# Reading a minibinder interface with a UspA domain protein

The target is a UspA domain-containing protein from Clostridia, and the sequence shown may be a single domain of it.

Target sequence: MSEILFNKALVPINASELSERVIIQTARCVRSGMVQEISLLCVWEADEVDYTKLHAAEKEEILKGQARKVLTQYRGQLKEQGIAAEIILDGGNPSDVILEQVKKENYDLIIMGSRKLNKLQKLIFGSVSDRVTRLSSVPVLIIK

Starting minibinder, 73 residues: EEKEYKYPAFRFESDGGGSIILSVSEKFAKEDKFEVLLRDVLALVFGDDDDSDDSDEEREAQLEKILEQVRAQ

Predicted structure:
Amino acid sequence: MSEILFNKALVPINASELSERVIIQTARCVRSGMVQEISLLCVWEADEVDYTKLHAAEKEEILKGQARKVLTQYRGQLKEQGIAAEIILDGGNPSDVILEQVKKENYDLIIMGSRKLNKLQKLIFGSVSDRVTRLSSVPVLIIK
Amino acid sequence: EEKEYKYPAFRFESDGGGSIILSVSEKFAKEDKFEVLLRDVLALVFGDDDDSDDSDEEREAQLEKILEQVRAQ
């Protein structure tokens, strides 16, 4: 078993199939001893809500409910493997939320998914993973 | 190649798994624990193939290549 390298990793996830691979690799990082603790983060996009309209609260609750379902599903999957995970539900721009959580809560690793990569230095990320990778103060493991 | 050392991202692939990309700051890449991280990531990527001496040799070759790139900066 390798020495523990990271104390706490932030793991942004969503409902995509890519998040299943992210969870698989995150579990491997915990089992190998690379990472001691993990937090799953799902960001509901507050920018999708027009707060000037009468139904803004209803739409917000739908988005929060969808995010919570994703978090509880994956926390359950990890628990079946003997891995405890904190879950974090937050609203906002995903890359901003991720970067703020890392700073605020002393995460020392980010494990997240990406869309597509080419070779070499010209990595093709989704906009969230691209911004997180460029601006993160901690290492970022990107799962394809 | 030189662009990579300011914002390095290192790609790891194995026959049996998907690919993993590791992105670290230039400062982190020069710390002693970066080599430990590289070995851990390589072990995760290639550990599913688990019993091949060729796999061990490939891991060490990738490690040395990455470390040479970082030290040349």

All structures and changes in binding described here come from computation, and none comes from an experiment.

In the starting model, the binder's second strand lies alongside a target strand. Binder Ser19, Ile21 and Ser23 form backbone hydrogen bonds with target Lys144, Ile142 and Val140, respectively. Between them, binder Ile20 and Leu22 turn their side chains toward target Leu141. Phe28, in the binder's first helix, rests against target Phe6 and Pro139. The binder's second helix runs from target Leu5 past Met34 to the helix bearing Arg28 and Cys29.

Each step makes one substitution in the reference, which is the best design so far and is initially the starting sequence.

## Step 1: S19A

S19A leaves predicted affinity about the same. Binder Ser19, in the second strand, pairs with target Lys144 through its backbone. Alanine keeps that hydrogen bond and also packs against the lysine, while binder Asp40 settles against target Met34. A bond between backbones needs no serine hydroxyl, which probably explains the tolerance. The reference keeps Ser19.

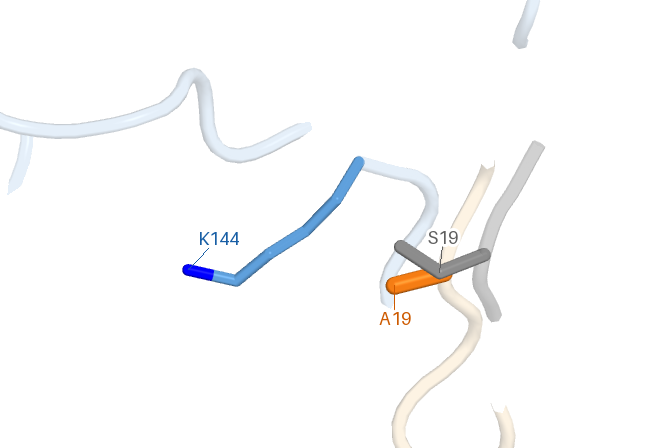
S19A beside target Lys144, with the old side chain in gray, the new one in orange and target residues in blue. Only one of the repeated predictions is pictured each time, with dashes for its possible hydrogen bonds; the text follows the consensus of the predictions, so the two can differ.

## Step 2: K3T

With K3T, predicted affinity is essentially unchanged. Neither lysine nor threonine at this binder loop position makes a lasting contact with the target, so the lost charge has no evident interaction to disrupt. Elsewhere, binder Ile21 gains packing with target Phe125, and binder Asp40 with target Met34, without a clear benefit. Lys3 stays.

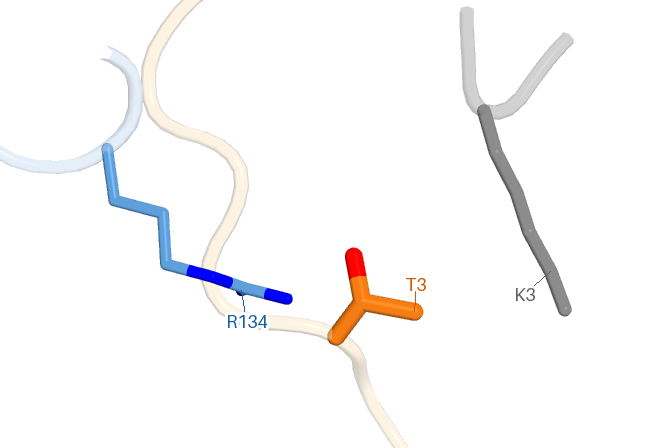
K3T near target Arg134, with the old binder superimposed on the new pose.

## Step 3: L44Y

Predicted affinity is far lower with L44Y. Leu44, in the binder's second helix, packs against target Arg28 and Cys29, and its backbone hydrogen-bonds to Arg28. The tyrosine variant cannot be placed reliably on the target, so its contacts cannot be interpreted. Plausibly, a long, rigid ring with a polar tip does not fit the space that leucine fills against the target helix. The substitution is discarded.

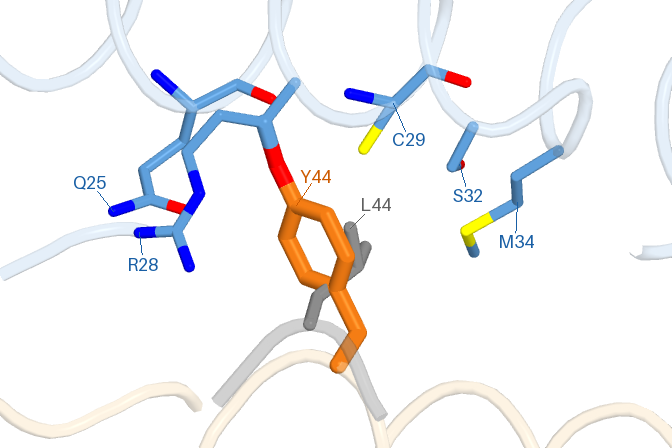
L44Y with target Gln25, Arg28, Cys29, Ser32 and Met34.

## Step 4: F28G

F28G brings a large decrease in predicted affinity. Binder Phe28 reaches from the first helix to target Phe6 and Pro139, both good partners for an aromatic ring. With glycine, the model finds no dependable binding arrangement. Glycine removes the ring and also tends to destabilize helices, so the loss could reflect the interface, the binder's own fold or both. Phe28 is retained.

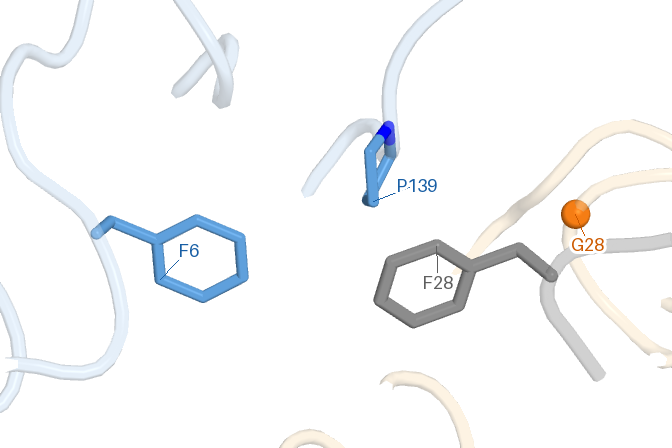
F28G alongside target Phe6 and Pro139.

## Step 5: L22F

Predicted affinity falls sharply with L22F. Binder Leu22 packs against target Leu141 and sits between residues that hydrogen-bond to the target strand. The phenylalanine variant has no well-defined position on the target. Both side chains are hydrophobic, which suggests that shape matters here: a broad, flat ring may crowd the paired strands. The reference is unchanged.

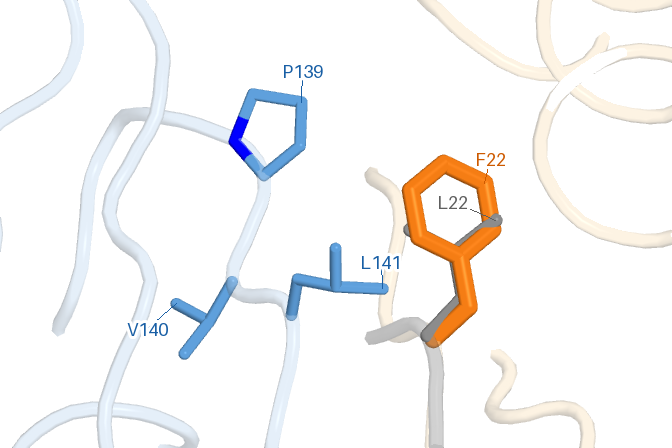
L22F opposite target Pro139, Val140 and Leu141.

## Step 6: V41Y

V41Y lowers predicted affinity. Binder Val41 reaches target Leu141 from the second helix, adding to the nonpolar cluster around that residue. With tyrosine, the placement of the binder becomes uncertain. A reasonable inference is that a space suited to compact valine has trouble accepting a large ring and its hydroxyl. Val41 remains.

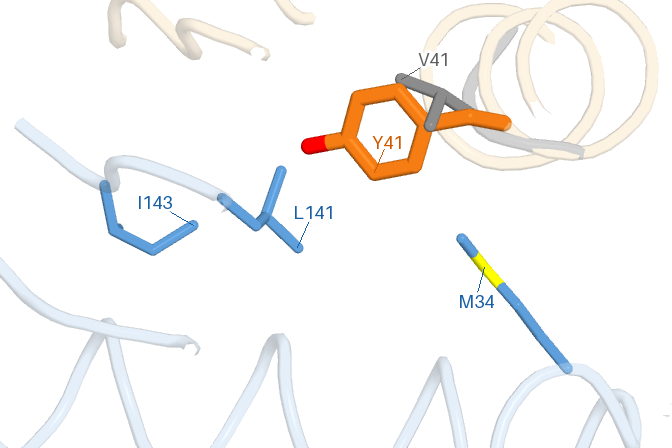
V41Y with target Met34, Leu141 and Ile143.

## Step 7: S23N

Predicted affinity decreases with S23N. Binder Ser23, in the second strand, forms a backbone hydrogen bond with target Val140. Asparagine could in principle make the same bond, yet the variant yields no trustworthy model of the complex. The original contact does not explain this, although asparagine is bulkier and generally less suited to strands. The reference keeps serine.

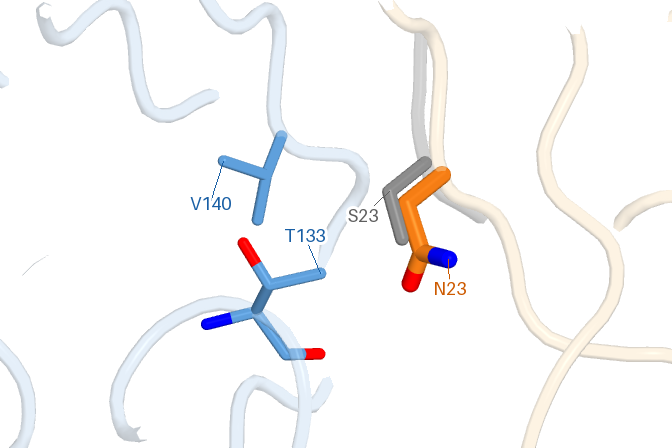
S23N near target Thr133 and Val140.

## Step 8: L44E

With L44E, predicted affinity is much lower. Binder Leu44 lies against target Arg28 and Cys29, and glutamate might seem a natural partner for the arginine. However, the modelled complex is too uncertain to support any such salt bridge. Read together with L44Y, this suggests that the position needs a nonpolar side chain of suitable size. Much of an arginine side chain is hydrocarbon, so it can serve as a packing surface. Leu44 stays.

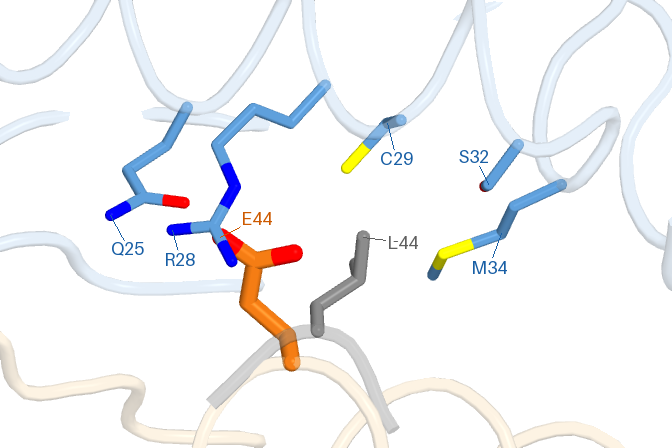
L44E overlaid on the reference pose, with target Gln25, Arg28, Cys29, Ser32 and Met34.

## Step 9: E1N

E1N makes little difference to predicted affinity. Glu1, at the binder's amino terminus, has no persistent target contact, and asparagine only grazes target Leu123, Ile124 and Phe125. Such glancing contacts from a chain end probably contribute little. Binder Asp40 again packs against target Met34, as in steps 1 and 2, so that shift is not specific to this substitution. Glu1 is kept.

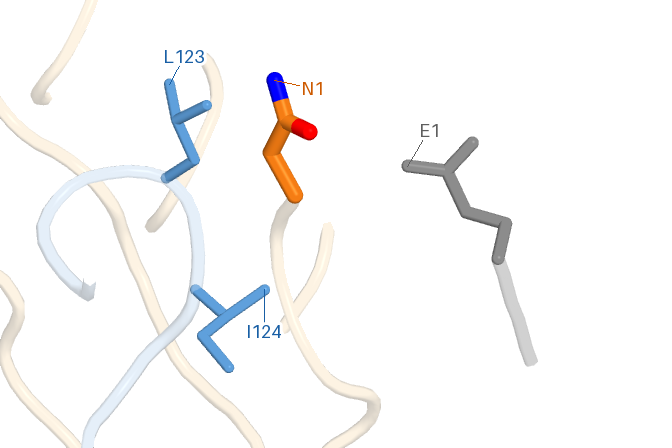
E1N near target Leu123 and Ile124, with the old binder superimposed on the new pose.

## Step 10: D40H

Predicted affinity increases with D40H. In the reference, Asp40 of the binder's second helix only brushes target Leu5 and Met34. Histidine hydrogen-bonds to target Ser32 and packs against Ser32 and Met34. Farther away, binder Tyr5 gains packing with target Phe125.

The histidine ring offers both a flat packing surface and nitrogens for hydrogen bonding. It probably suits this partly polar, partly hydrophobic patch better than a short, charged carboxylate does. The D40H design becomes the reference.

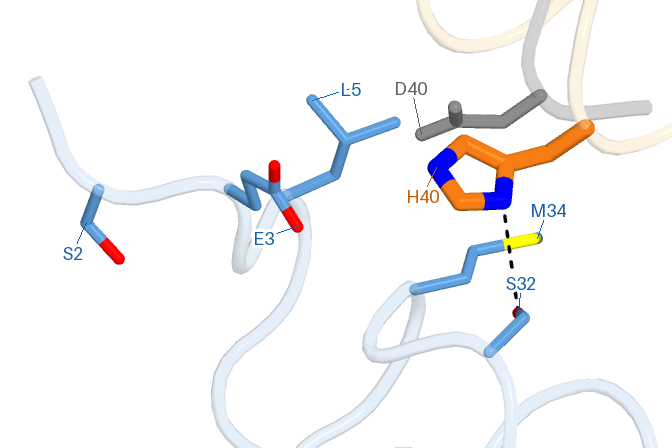
D40H with target Ser2, Glu3, Leu5, Ser32 and Met34.

## Step 11: I20G

I20G gives lower predicted affinity than the new reference. Binder Ile20, in the second strand, packs against target Leu141 and Ile143. Glycine loses that packing and makes only faint contact with target Ile142 and Lys144, although binder Ser19 now packs against Lys144. Having no side chain may leave a gap, and glycine's flexibility may loosen the strand. The substitution is not carried forward.

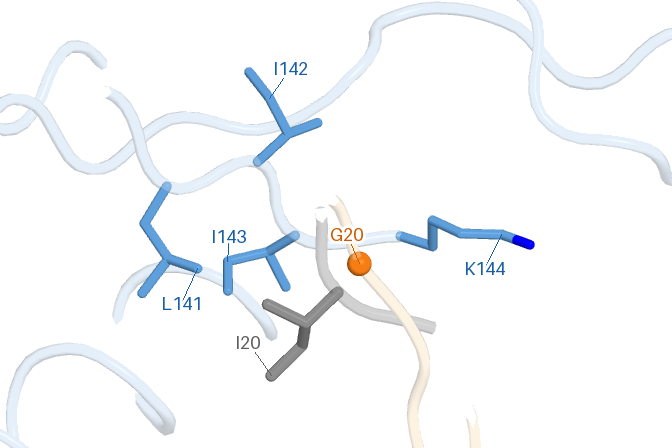
I20G beside target Leu141, Ile142, Ile143 and Lys144.

## Step 12: L37I

Predicted affinity is higher with L37I. Leu37, in the binder's second helix, packs against target Leu5, Phe6 and Met34. Isoleucine keeps Leu5 and Phe6 but gives up Met34. Nearby, binder Lys33 gains a hydrogen bond to the backbone of target Leu5, and binder His40 now packs against that leucine. Binder Lys3 also approaches target Arg134, a potentially unfavorable meeting of like charges.

Isoleucine is the same size as leucine but branches closer to the backbone. That shape may let the neighboring helix residues settle more closely around target Leu5. The reference now carries D40H and L37I.

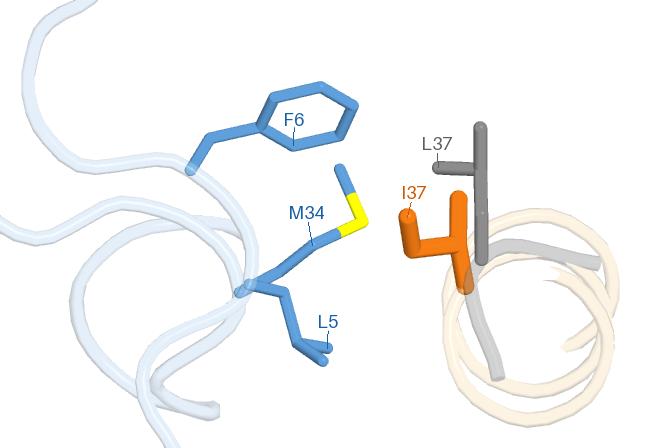
L37I with target Leu5, Phe6 and Met34.

## Step 13: R11L

Predicted affinity holds roughly steady with R11L. Arg11, in the binder's first strand, lies near the similarly charged target Lys144. Leucine removes that pairing but finds no stable contact of its own. Any repulsion may be weak to begin with, since long, flexible charged side chains can often turn toward water. Arg11 remains in the reference.

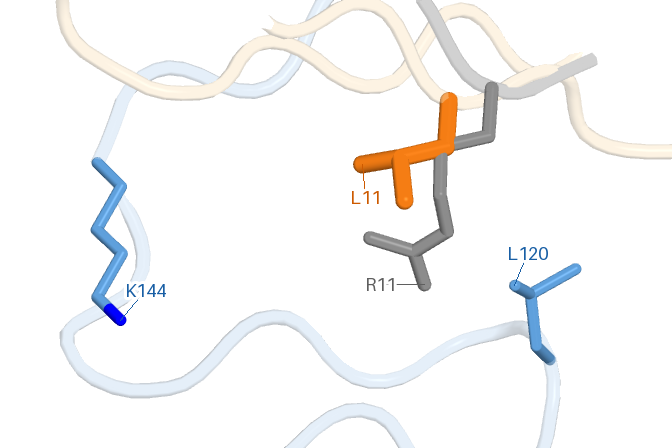
R11L near target Leu120 and Lys144.

## Step 14: I20A

I20A increases predicted affinity. Binder Ile20 packs against target Leu141 and Ile143, whereas alanine only lightly contacts target Leu123, Leu141 and Ile142. The new interactions appear on the binder's first strand: Arg11 hydrogen-bonds to the backbone of target Leu123, and Glu13 packs against target Lys122 and forms a salt bridge with it.

A smaller side chain may let the binder sit so that this strand reaches the target loop. Glycine is smaller still and lowered predicted affinity in step 11, so alanine's methyl group or its more restrained backbone may be needed. That comparison is imperfect, because glycine was tried before L37I was adopted. I20A joins D40H and L37I in the reference.

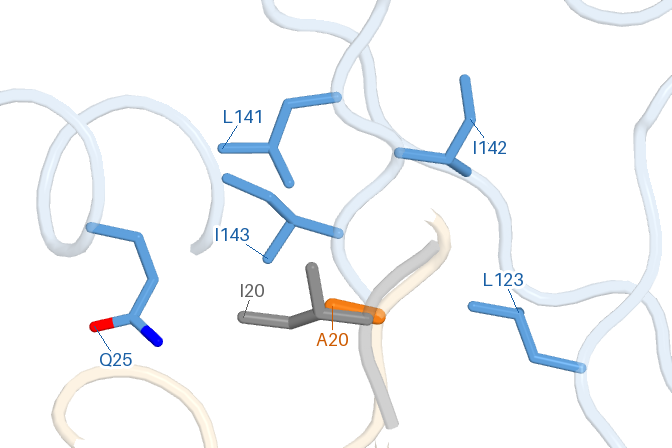
I20A with target Gln25, Leu123, Leu141, Ile142 and Ile143.

## Step 15: L44A

Predicted affinity is lower with L44A. In the current reference, binder Leu44 packs against target Gln25, Arg28 and Cys29, and its backbone hydrogen-bonds to Gln25. Alanine makes backbone hydrogen bonds to Gln25 and Arg28 but packs only against Arg28. Binder Val41 gains contact with target Met34, while binder Arg11 and Glu13 lose their interactions with target Leu123 and Lys122.

Alanine seems too short to fill this space, and the distant losses suggest that the binder shifts. Given the tyrosine and glutamate results, leucine appears to supply both the size and the nonpolar character needed. It is retained.

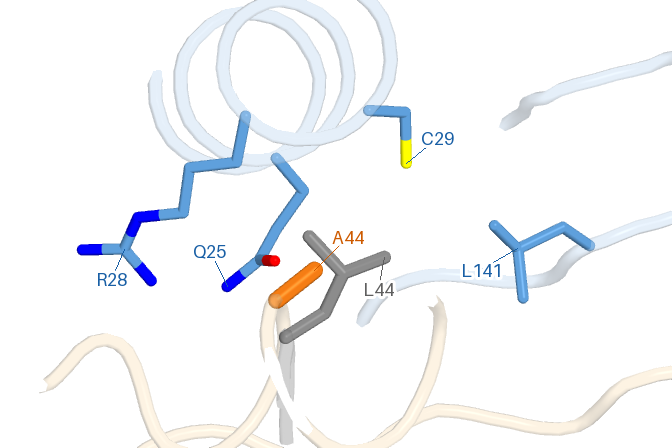
L44A with target Gln25, Arg28, Cys29 and Leu141.

## Step 16: L22V

L22V causes a steep drop in predicted affinity. Binder Leu22 packs against target Leu141, and with valine no convincing complex emerges. Valine is hydrophobic and usually favors strands, but it may be too short to preserve the packing. Since the larger phenylalanine also gave a large predicted decrease, the position appears to require a close match in shape. Leu22 stays.

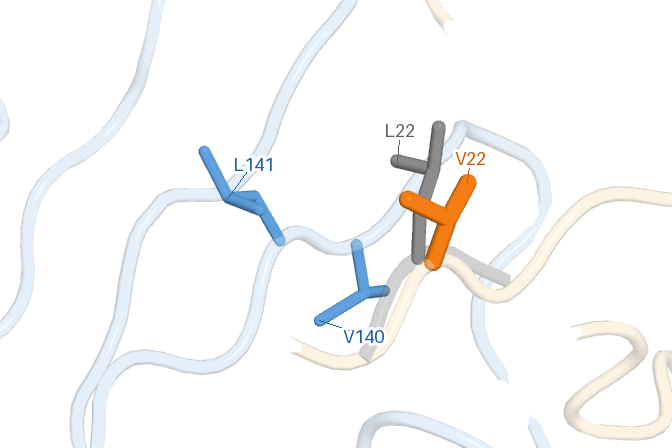
L22V opposite target Val140 and Leu141.

## What the target wants from a binder

The best design overall is the reference from step 14, carrying I20A, L37I and D40H. Its predicted affinity is far higher than that of the starting design, and its interface is modelled with confidence.

Final sequence: EEKEYKYPAFRFESDGGGSAILSVSEKFAKEDKFEVILRHVLALVFGDDDDSDDSDEEREAQLEKILEQVRAQ

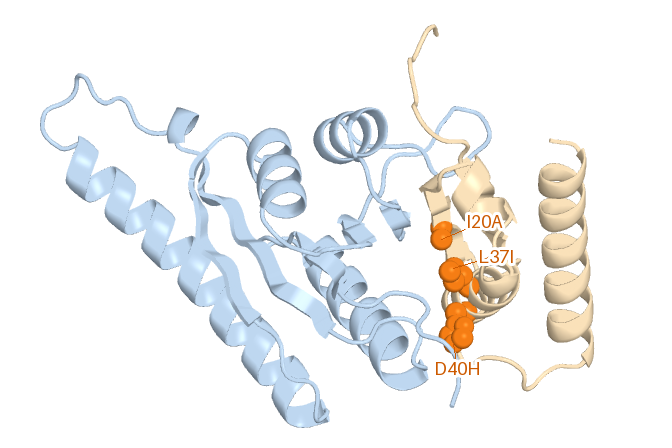
The whole final complex, with the target in pale blue, the binder in pale orange and the side chains that differ from the start as orange spheres.

The predictions favor a binder strand that pairs with target Val140, Ile142 and Lys144, supported by closely fitted nonpolar side chains. On the binder, that means leucine at 22 and compact valine at 41 against target Leu141, phenylalanine at 28 against target Phe6 and Pro139, and leucine at 44 against target Gln25, Arg28 and Cys29. Within the strand, they favor alanine at 20 and serine at 23, while position 19 accepts either serine or alanine.

Along the binder's second helix, they favor isoleucine at 37 against target Leu5 and Phe6, and histidine at 40 to pack against target Met34 and hydrogen-bond to the backbone of target Ser32. In the final model, binder Arg11 and Glu13 engage target Leu123 and Lys122, and binder Lys3 and Tyr5 reach target Asp130. The value of these outer contacts is less certain, since replacing Lys3 or Arg11 in earlier references made little predicted difference.

The predictions argue against large rings at binder positions 22, 41 and 44, shorter side chains at 22 and 44, a negative charge at 44, asparagine at 23, and glycine at 20 or 28.